Student: Which surface of the target, a DUF1318 domain-containing protein from Shewanella, does this 91-residue minibinder cover?

The target is: MKRWIMMTAAALLSFNVFAMDLQQAKSDGFLGEQQNGYLGLIKDNPEARALMEEVNTKRRAHYEKIAAKNKIATSDVAKLAAEKAIKAADKGHFIQDPSGKWIKK

The starting binder is: SEEEEEEFERIFARIAAEFGRVIRAAQRKHPGSSEIASINILFDLTAIMFKEAMASLKAGSLREKIERAIRELLDELRELLRELREALARN

Predicted structure:
């Protein structure tokens, strides 16, 4: 009987895990909106990179669903999303221009 | 506050439910309409932006700026619903 799994759980709980939120990452200049509909990494930071990957994975799933429903390419949906995201970007956020350069809005 | 977050979610859910009913009627009345398809795509994309902004609000140190952005997104969703209703009525 019995066991011993509690020590593994305790080790995991000793790490403080906190997530950088998307608007903070954009405001601090870690992430920005690209022309392809996905976030890009401007300043390398482990939390910003993890956030970028999480958001981009969720975005891709959403774009694929929309694209399938409307029988258009996922990249076309993503480009339309990029137009909306860049237009909505707050003053001072970085956005990618058509040439791929980061500019401050 | 949690009350403001719950209110935003409730407003979104109401708009999305009504949009869902109207889009089905619009698609039945006007099958293959590119205008109706475009309105639907724009609504779905704006809803993604709303969900991302809500996630940031729940985490957020930029509360007032994010609240303003959320209200603007909800207004855009309302406008898309209005455009959809007009498209349904015209044809």
């Amino acid at each position: 009987m019995k066991r011993w799994i509690m020590m593994t759980a305790a080790a995991l709980l000793s790490f403080n895990v906190f997530a950088m939120d998307l608007q903070q990452a954009k405001s601090d200049g870690f992430l920005g909106e690209q022309q392809n509909g996905y976030l890009g990494l401007i300043k390398d930071n482990p939390e910003a990179r993890a956030l970028m990957e999480e958001v981009n994975t969720k975005r891709r799933a959403h774009y694929e669903k929309i694209a399938a429903k409307n029988k258009i390419a996922t990249s076309d949906v993503a480009k339309l999303a990029a137009e909306k995201a860049i237009k909505a970007a707050d003053k001072g956020h970085f956005i990618q221009d058509p040439s791929g350069k980061w500019i401050k809005k | 506050s949690e009350e403001e977050e719950e209110e935003f979610e409730r407003i979104f859910a109401r708009i999305a439910a009504e949009f869902g009913r109207v889009i089905r009627a619009a698609q039945r009345k006007h099958p293959g309409s590119s205008e109706i398809a475009s309105i639907n795509i724009l609504f779905d994309l704006t809803a993604i932006m709303f969900k991302e902004a809500m996630a940031s609000l729940k985490a957020g140190s930029l509360r007032e700026k994010i609240e303003r952005a959320i209200r603007e997104l909800l207004d855009e969703l309302r406008e898309l619903l209005r455009e959809l209703r007009e498209a349904l009525a015209r044809n």

Tutor: A mostly helical face, with a hydrophobic patch around target Y63, I66, L80 and A81, and polar or charged residues such as Q23, R59, K69, K84 and D90. The binder meets it with helix 2, the following loop and helix 3. All structures and binding effects here are computed predictions, and none is measured.

Student: Each trial mutates the incumbent, the best design so far, beginning with the starting binder. Is L45→F/T46→S affinity-enhancing, affinity-reducing or neutral?

Tutor: Strongly affinity-reducing, by prediction. Binder L45 nestles among target Y63, I66, L80, A81 and K84, while its helix 2 neighbour T46 hydrogen-bonds to that lysine. The variant cannot be placed reliably. Phenylalanine may be too bulky, but its effect cannot be separated from the serine's.

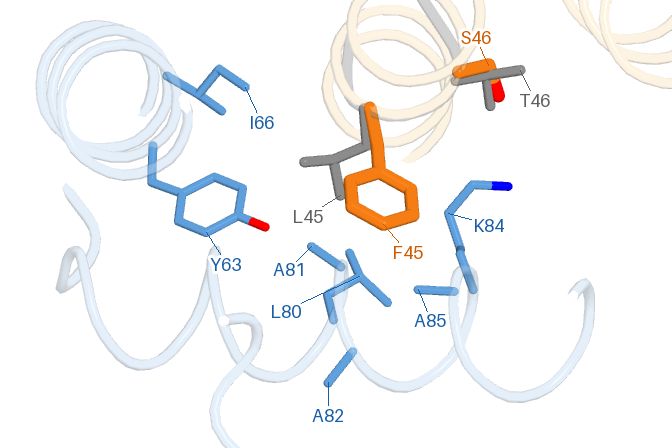
L45→F/T46→S laid onto the incumbent's pose near target Y63, L80 and K84, with old side chains gray, new ones orange and target residues blue. Throughout, dashed lines are the polar contacts of just the one model drawn; a bond that most other predictions lack is treated as absent in the text.

Student: Does I41→S make a better binder than the incumbent?

Tutor: No, a far poorer one is predicted. On helix 2, I41 rests against target I66 and N70. Serine hydrogen-bonds to N70, but the binder shifts, gaining some contacts while L45 and T46 lose target K84 and I48 loses target Y63. The isoleucine's hydrophobic bulk probably helps seat the helix.

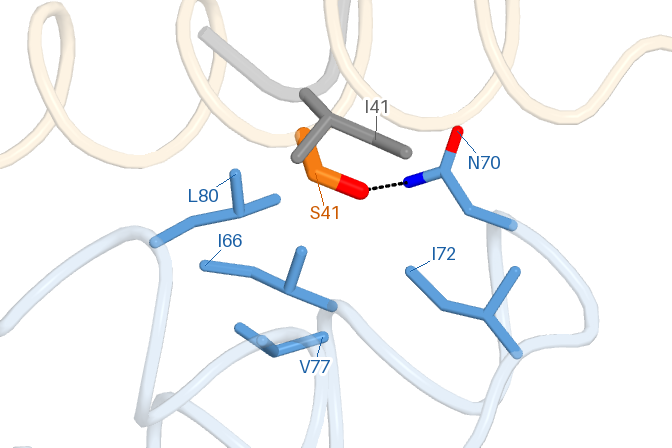
I41→S with target I66, N70, I72, V77 and L80.

Student: How would you describe the impact of E52→Y/I66→A on binding?

Tutor: Very negative, according to the prediction. E52 on helix 2 forms a salt bridge with target R59 and touches L22, while binder I66 on helix 3 lies against target Q23. No dependable pose emerges. Tyrosine removes the charge and alanine shrinks the packing surface, so either could be responsible.

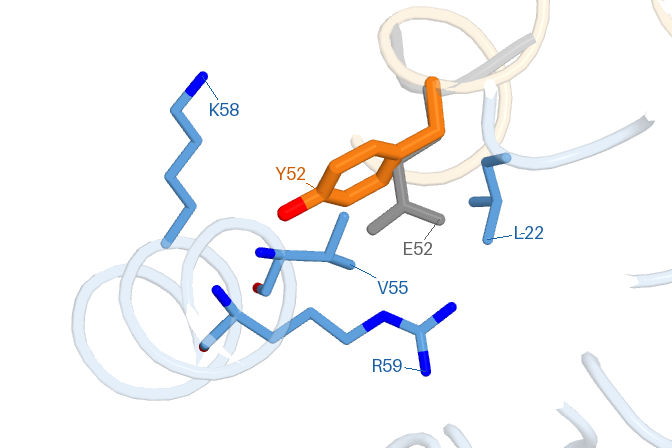
E52→Y laid onto the incumbent's pose near target L22, V55, K58 and R59.

Student: Is L42→F/L45→M tolerated without loss of affinity?

Tutor: No, a large loss is predicted. Binder L42, on helix 2, only grazes target K84, whereas L45 sits in the hydrophobic patch. Both replacements are nonpolar, yet the variant's placement is uncertain, which suggests that shape matters as well as hydrophobicity.

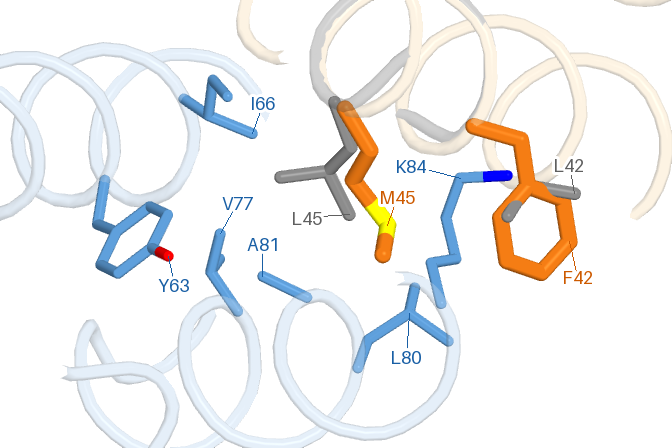
L42→F/L45→M laid onto the incumbent's pose near target Y63, I66, L80 and K84.

Student: Does G60→Y/S61→Y reduce how well the binder holds on?

Tutor: Yes, the modelled hold is greatly reduced. In the binder's loop, position 60 has no lasting contact before or after. Position 61 trades a hydrogen bond to target Q24 for packing against it, and binder K65 loses its salt bridge to target D90. Two large rings may distort a loop that relies on glycine's flexibility.

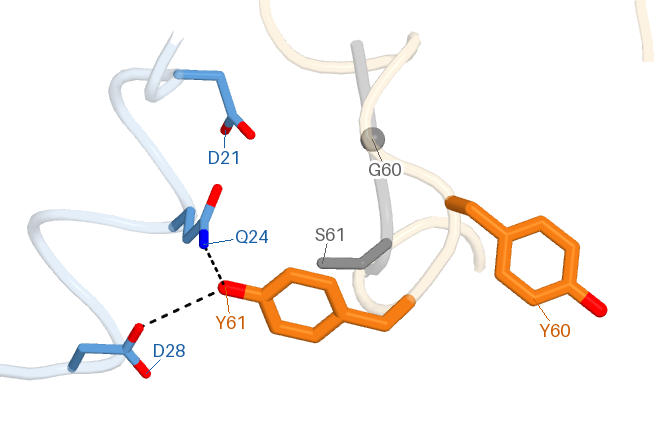
G60→Y/S61→Y with target D21, Q24 and D28.

Student: How would you categorise N40→Y/G60→Y?

Tutor: As sharply reducing predicted affinity. N40 on helix 2 only brushes target K69, and binder G60 has no regular partner, so the old contacts explain little, and the new ones are uncertain. Both trials containing G60→Y fare badly, but neither isolates it.

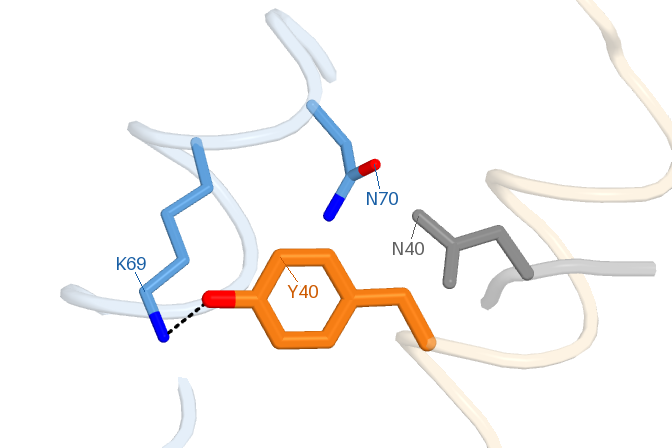
N40→Y with target K69 and N70.

Student: Is the E52→A/E76→H version a better binder?

Tutor: No, it is computed to be much poorer. Binder E52 pairs with target R59, and E76 on helix 3 with target K84. The variant lacks both acids and has no convincing pose. Matching those positive charges probably matters, though the share of each salt bridge is unknown.

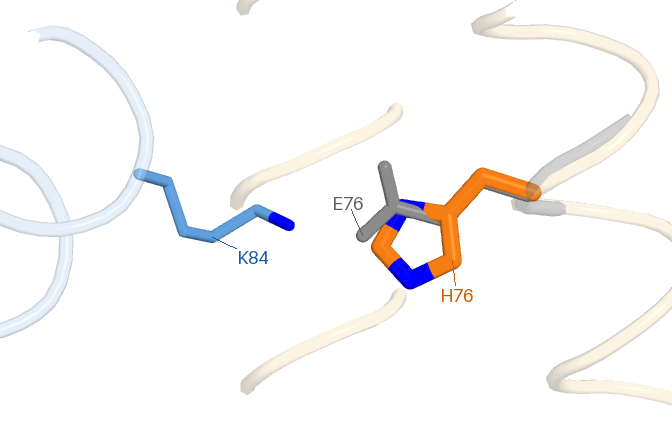
E76→H laid onto the incumbent's pose beside target K84.

Student: What impact does N40→S/D44→A have?

Tutor: A strongly negative one is expected. Binder N40 contributes little contact, but D44, a helical turn away, leans on target I66 and forms a salt bridge with target K69. Alanine cannot keep that bridge, a plausible cause, although the mutations come together and leave no trustworthy pose.

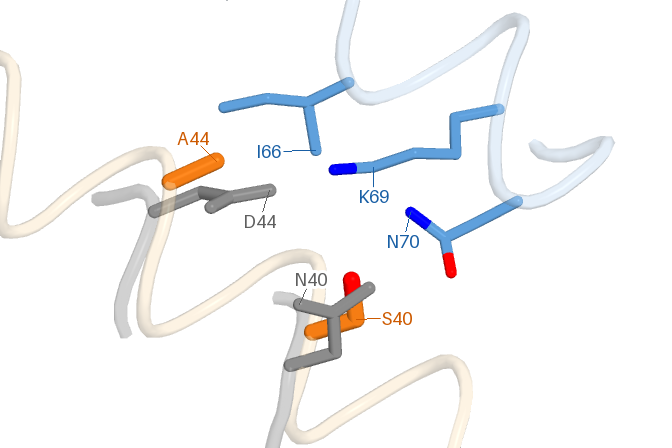
N40→S/D44→A laid onto the incumbent's pose near target I66, K69 and N70.

Student: Is T46→E tolerated?

Tutor: No, predicted affinity falls steeply. Binder T46 hydrogen-bonds to target K84, so an acid might seem a natural partner. Instead the pose moves and the glutamate merely skims target M6. Binder L42 gains packing against target K84, but L45 and M49 lose theirs, and binder L62 leaves target Q23. A nearby opposite charge does not guarantee a salt bridge.

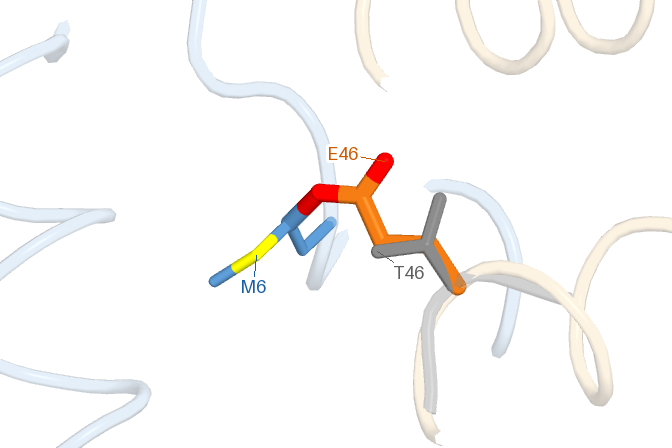
T46→E near target M6, with the old binder laid onto the new pose.

Student: Does L42→I/S56→R loosen the binder's hold?

Tutor: Yes, severely, in the prediction. Binder L42 hardly reaches target K84, but S56 on helix 2 sits against target Q23 and hydrogen-bonds to its backbone. Arginine may be too long for so close an approach, though with two mutations and no reliable placement, that remains an inference.

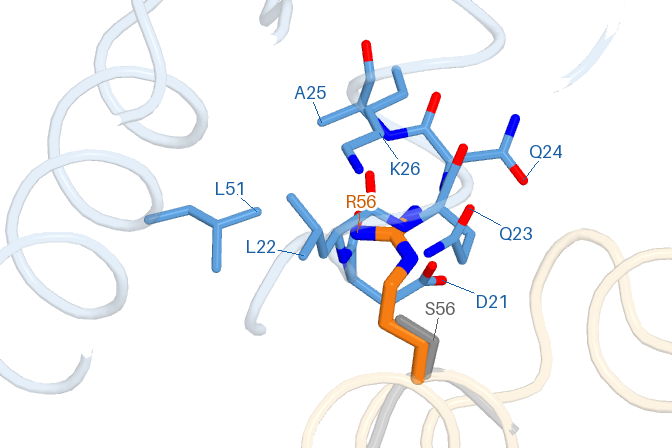
S56→R laid onto the incumbent's pose near target D21, L22, Q23 and Q24.

Student: Which category fits L45→I/L62→E?

Tutor: Affinity-enhancing, by prediction, and it becomes the incumbent. Binder I45 keeps target L80, A81 and K84, gives up Y63 and I66, and reaches V77. In the binder's loop, L62 lies against target Q23 and Q24, whereas E62 hydrogen-bonds to target S27. Binder S56 loses its hydrogen bond to the target backbone. Glutamate may suit that polar surface better, but either mutation could supply the gain.

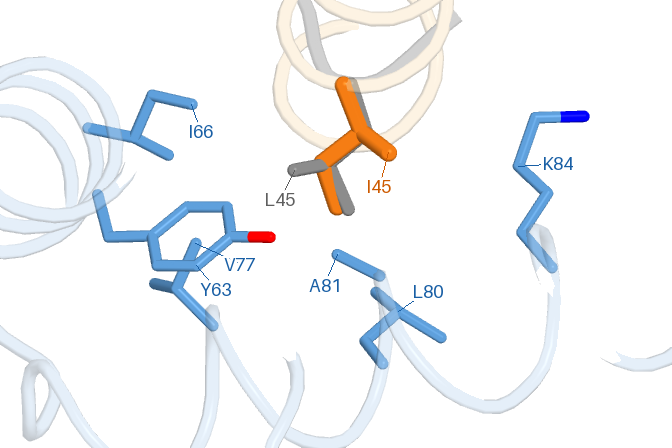
L45→I with target Y63, I66, V77, L80, A81 and K84.

Student: Does adding A69→K give a better binder than this new incumbent?

Tutor: Yes, a far better one is predicted, and the mutation is carried forward. A69 on helix 3 has no stable contact, while the longer, positive lysine forms a salt bridge with target D90. Binder E62 gains a hydrogen bond to target Q23 but also comes near D90, a like charge that the lysine may help offset. Binder E52 loses its packing against target L22.

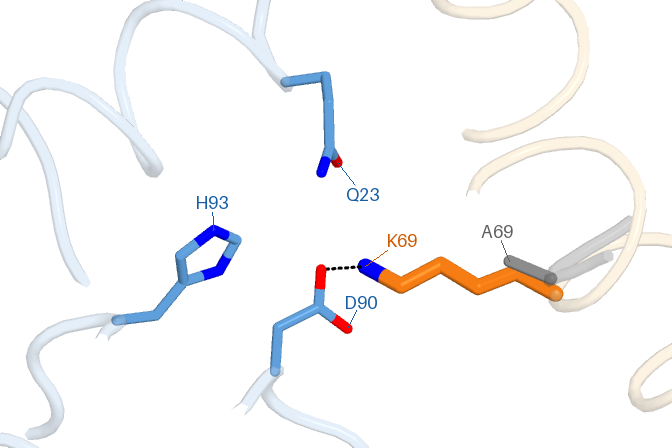
A69→K with target Q23, D90 and H93.

Student: How does A37→S/A55→E affect binding?

Tutor: Negligibly, the prediction suggests, so the incumbent stays. Both positions are on helix 2. Residue 37 just grazes target N70 as alanine or serine, and residue 55 finds no consistent partner in either form.

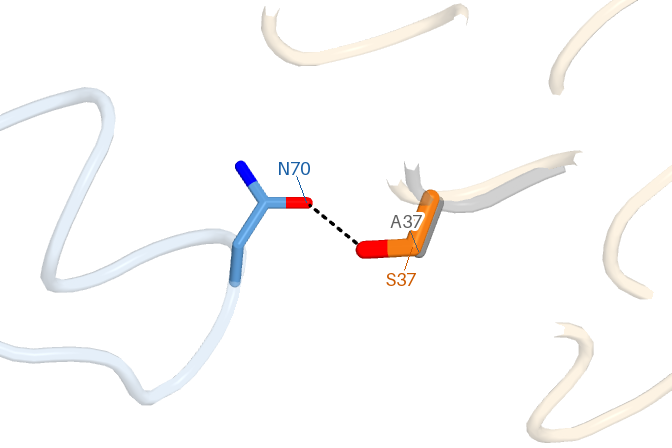
A37→S beside target N70.

Student: Can the binder take I45→L/S61→K without losing affinity?

Tutor: No, computed affinity drops. Leucine regains target Y63 and I66 and lets go of V77. Binder S61, which in the incumbent hydrogen-bonds to target D21, becomes a lysine that only brushes target A19, D21 and Q24. Some earlier contacts return, including binder T46 with target K84, but binder E62 loses its hydrogen bonds to target Q23 and S27. The loop's losses may dominate, so this does not establish that isoleucine beats leucine.

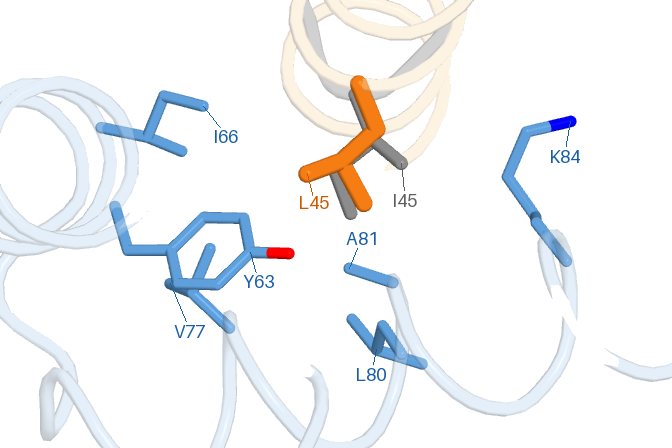
I45→L with target Y63, I66, V77, L80, A81 and K84.

Student: Does Q27→E/R90→A weaken the hold on the target?

Tutor: No, the expected hold is about the same, and the incumbent remains. Binder Q27 in helix 1 and R90 in a loop make no sustained contact with the target, nor do their replacements, which probably explains why the altered charges matter so little.

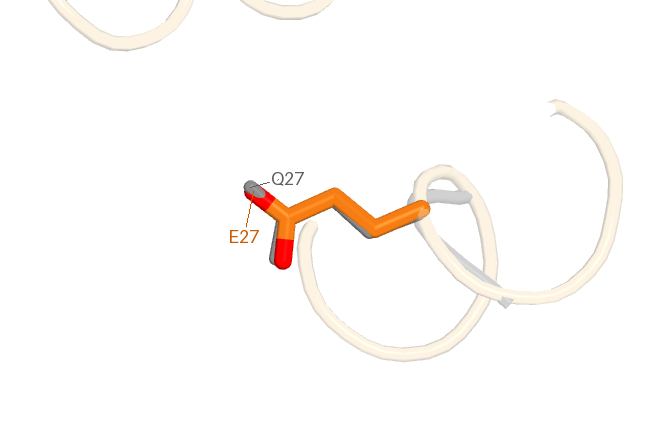
Q27→E, with no target residue close enough to draw.

Student: And how would you classify K69→N in the binder?

Tutor: Affinity-reducing, as modelled, so lysine stays. The shorter, neutral asparagine loses the salt bridge with target D90 and finds no steady substitute. This single mutation supports the idea that reach and positive charge are what count here.

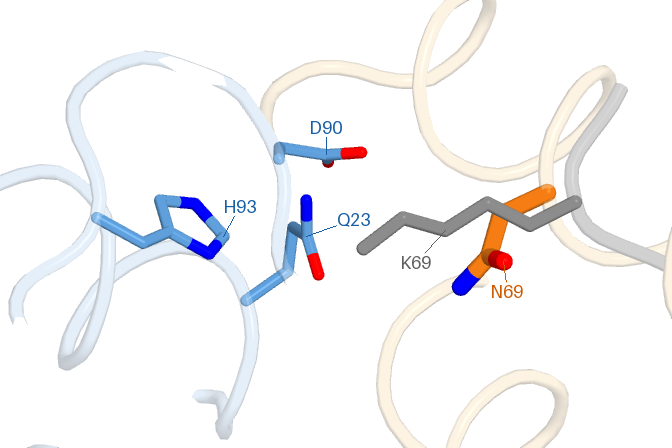
K69→N with target Q23, D90 and H93.

Student: Which design is best overall?

Tutor: The starting binder with L45→I/L62→E/A69→K. It is predicted to bind far better than the start, with a confidently modelled interface.

Its sequence is: SEEEEEEFERIFARIAAEFGRVIRAAQRKHPGSSEIASINILFDITAIMFKEAMASLKAGSEREKIERKIRELLDELRELLRELREALARN

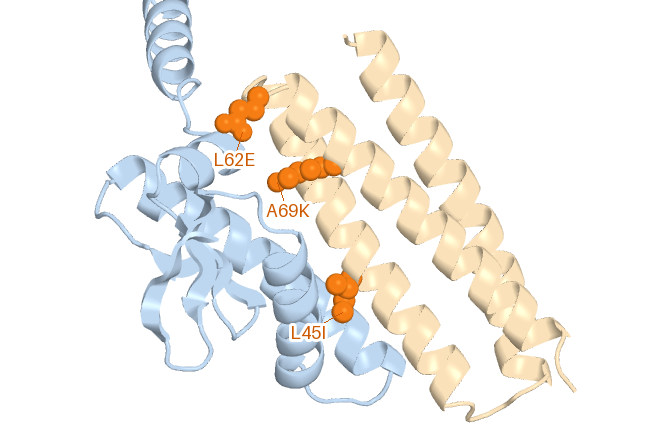
The final complex, with the target pale blue, the binder pale orange and the side chains of L45→I/L62→E/A69→K as orange spheres.

Student: What does this target want from a binder, then?

Tutor: The predictions favor a hydrophobic stripe on helix 2. Binder I41 meets target I66 and N70, binder I45 meets target V77, L80, A81 and K84, binder I48 meets target H62 and Y63, and binder M49 meets target K84.

Around that stripe they favor complementary charges: acids at binder 44, 52 and 76 for target K69, R59 and K84 respectively, and lysines at binder 65 and 69 for target D90. The lysine at 69 is the only gain traced to a single mutation. The loop appears to suit hydrogen-bonding side chains, with S61 meeting target D21 and E62 meeting target Q23 and S27.

In the binder, the predictions argue against serine at 41, glutamate at 46, and alanine or asparagine at 69. Less certainly, because those mutations come in pairs, they discourage removing the bridging acids, putting phenylalanine or methionine at 45, and crowding 56, 60 or 61 with large side chains.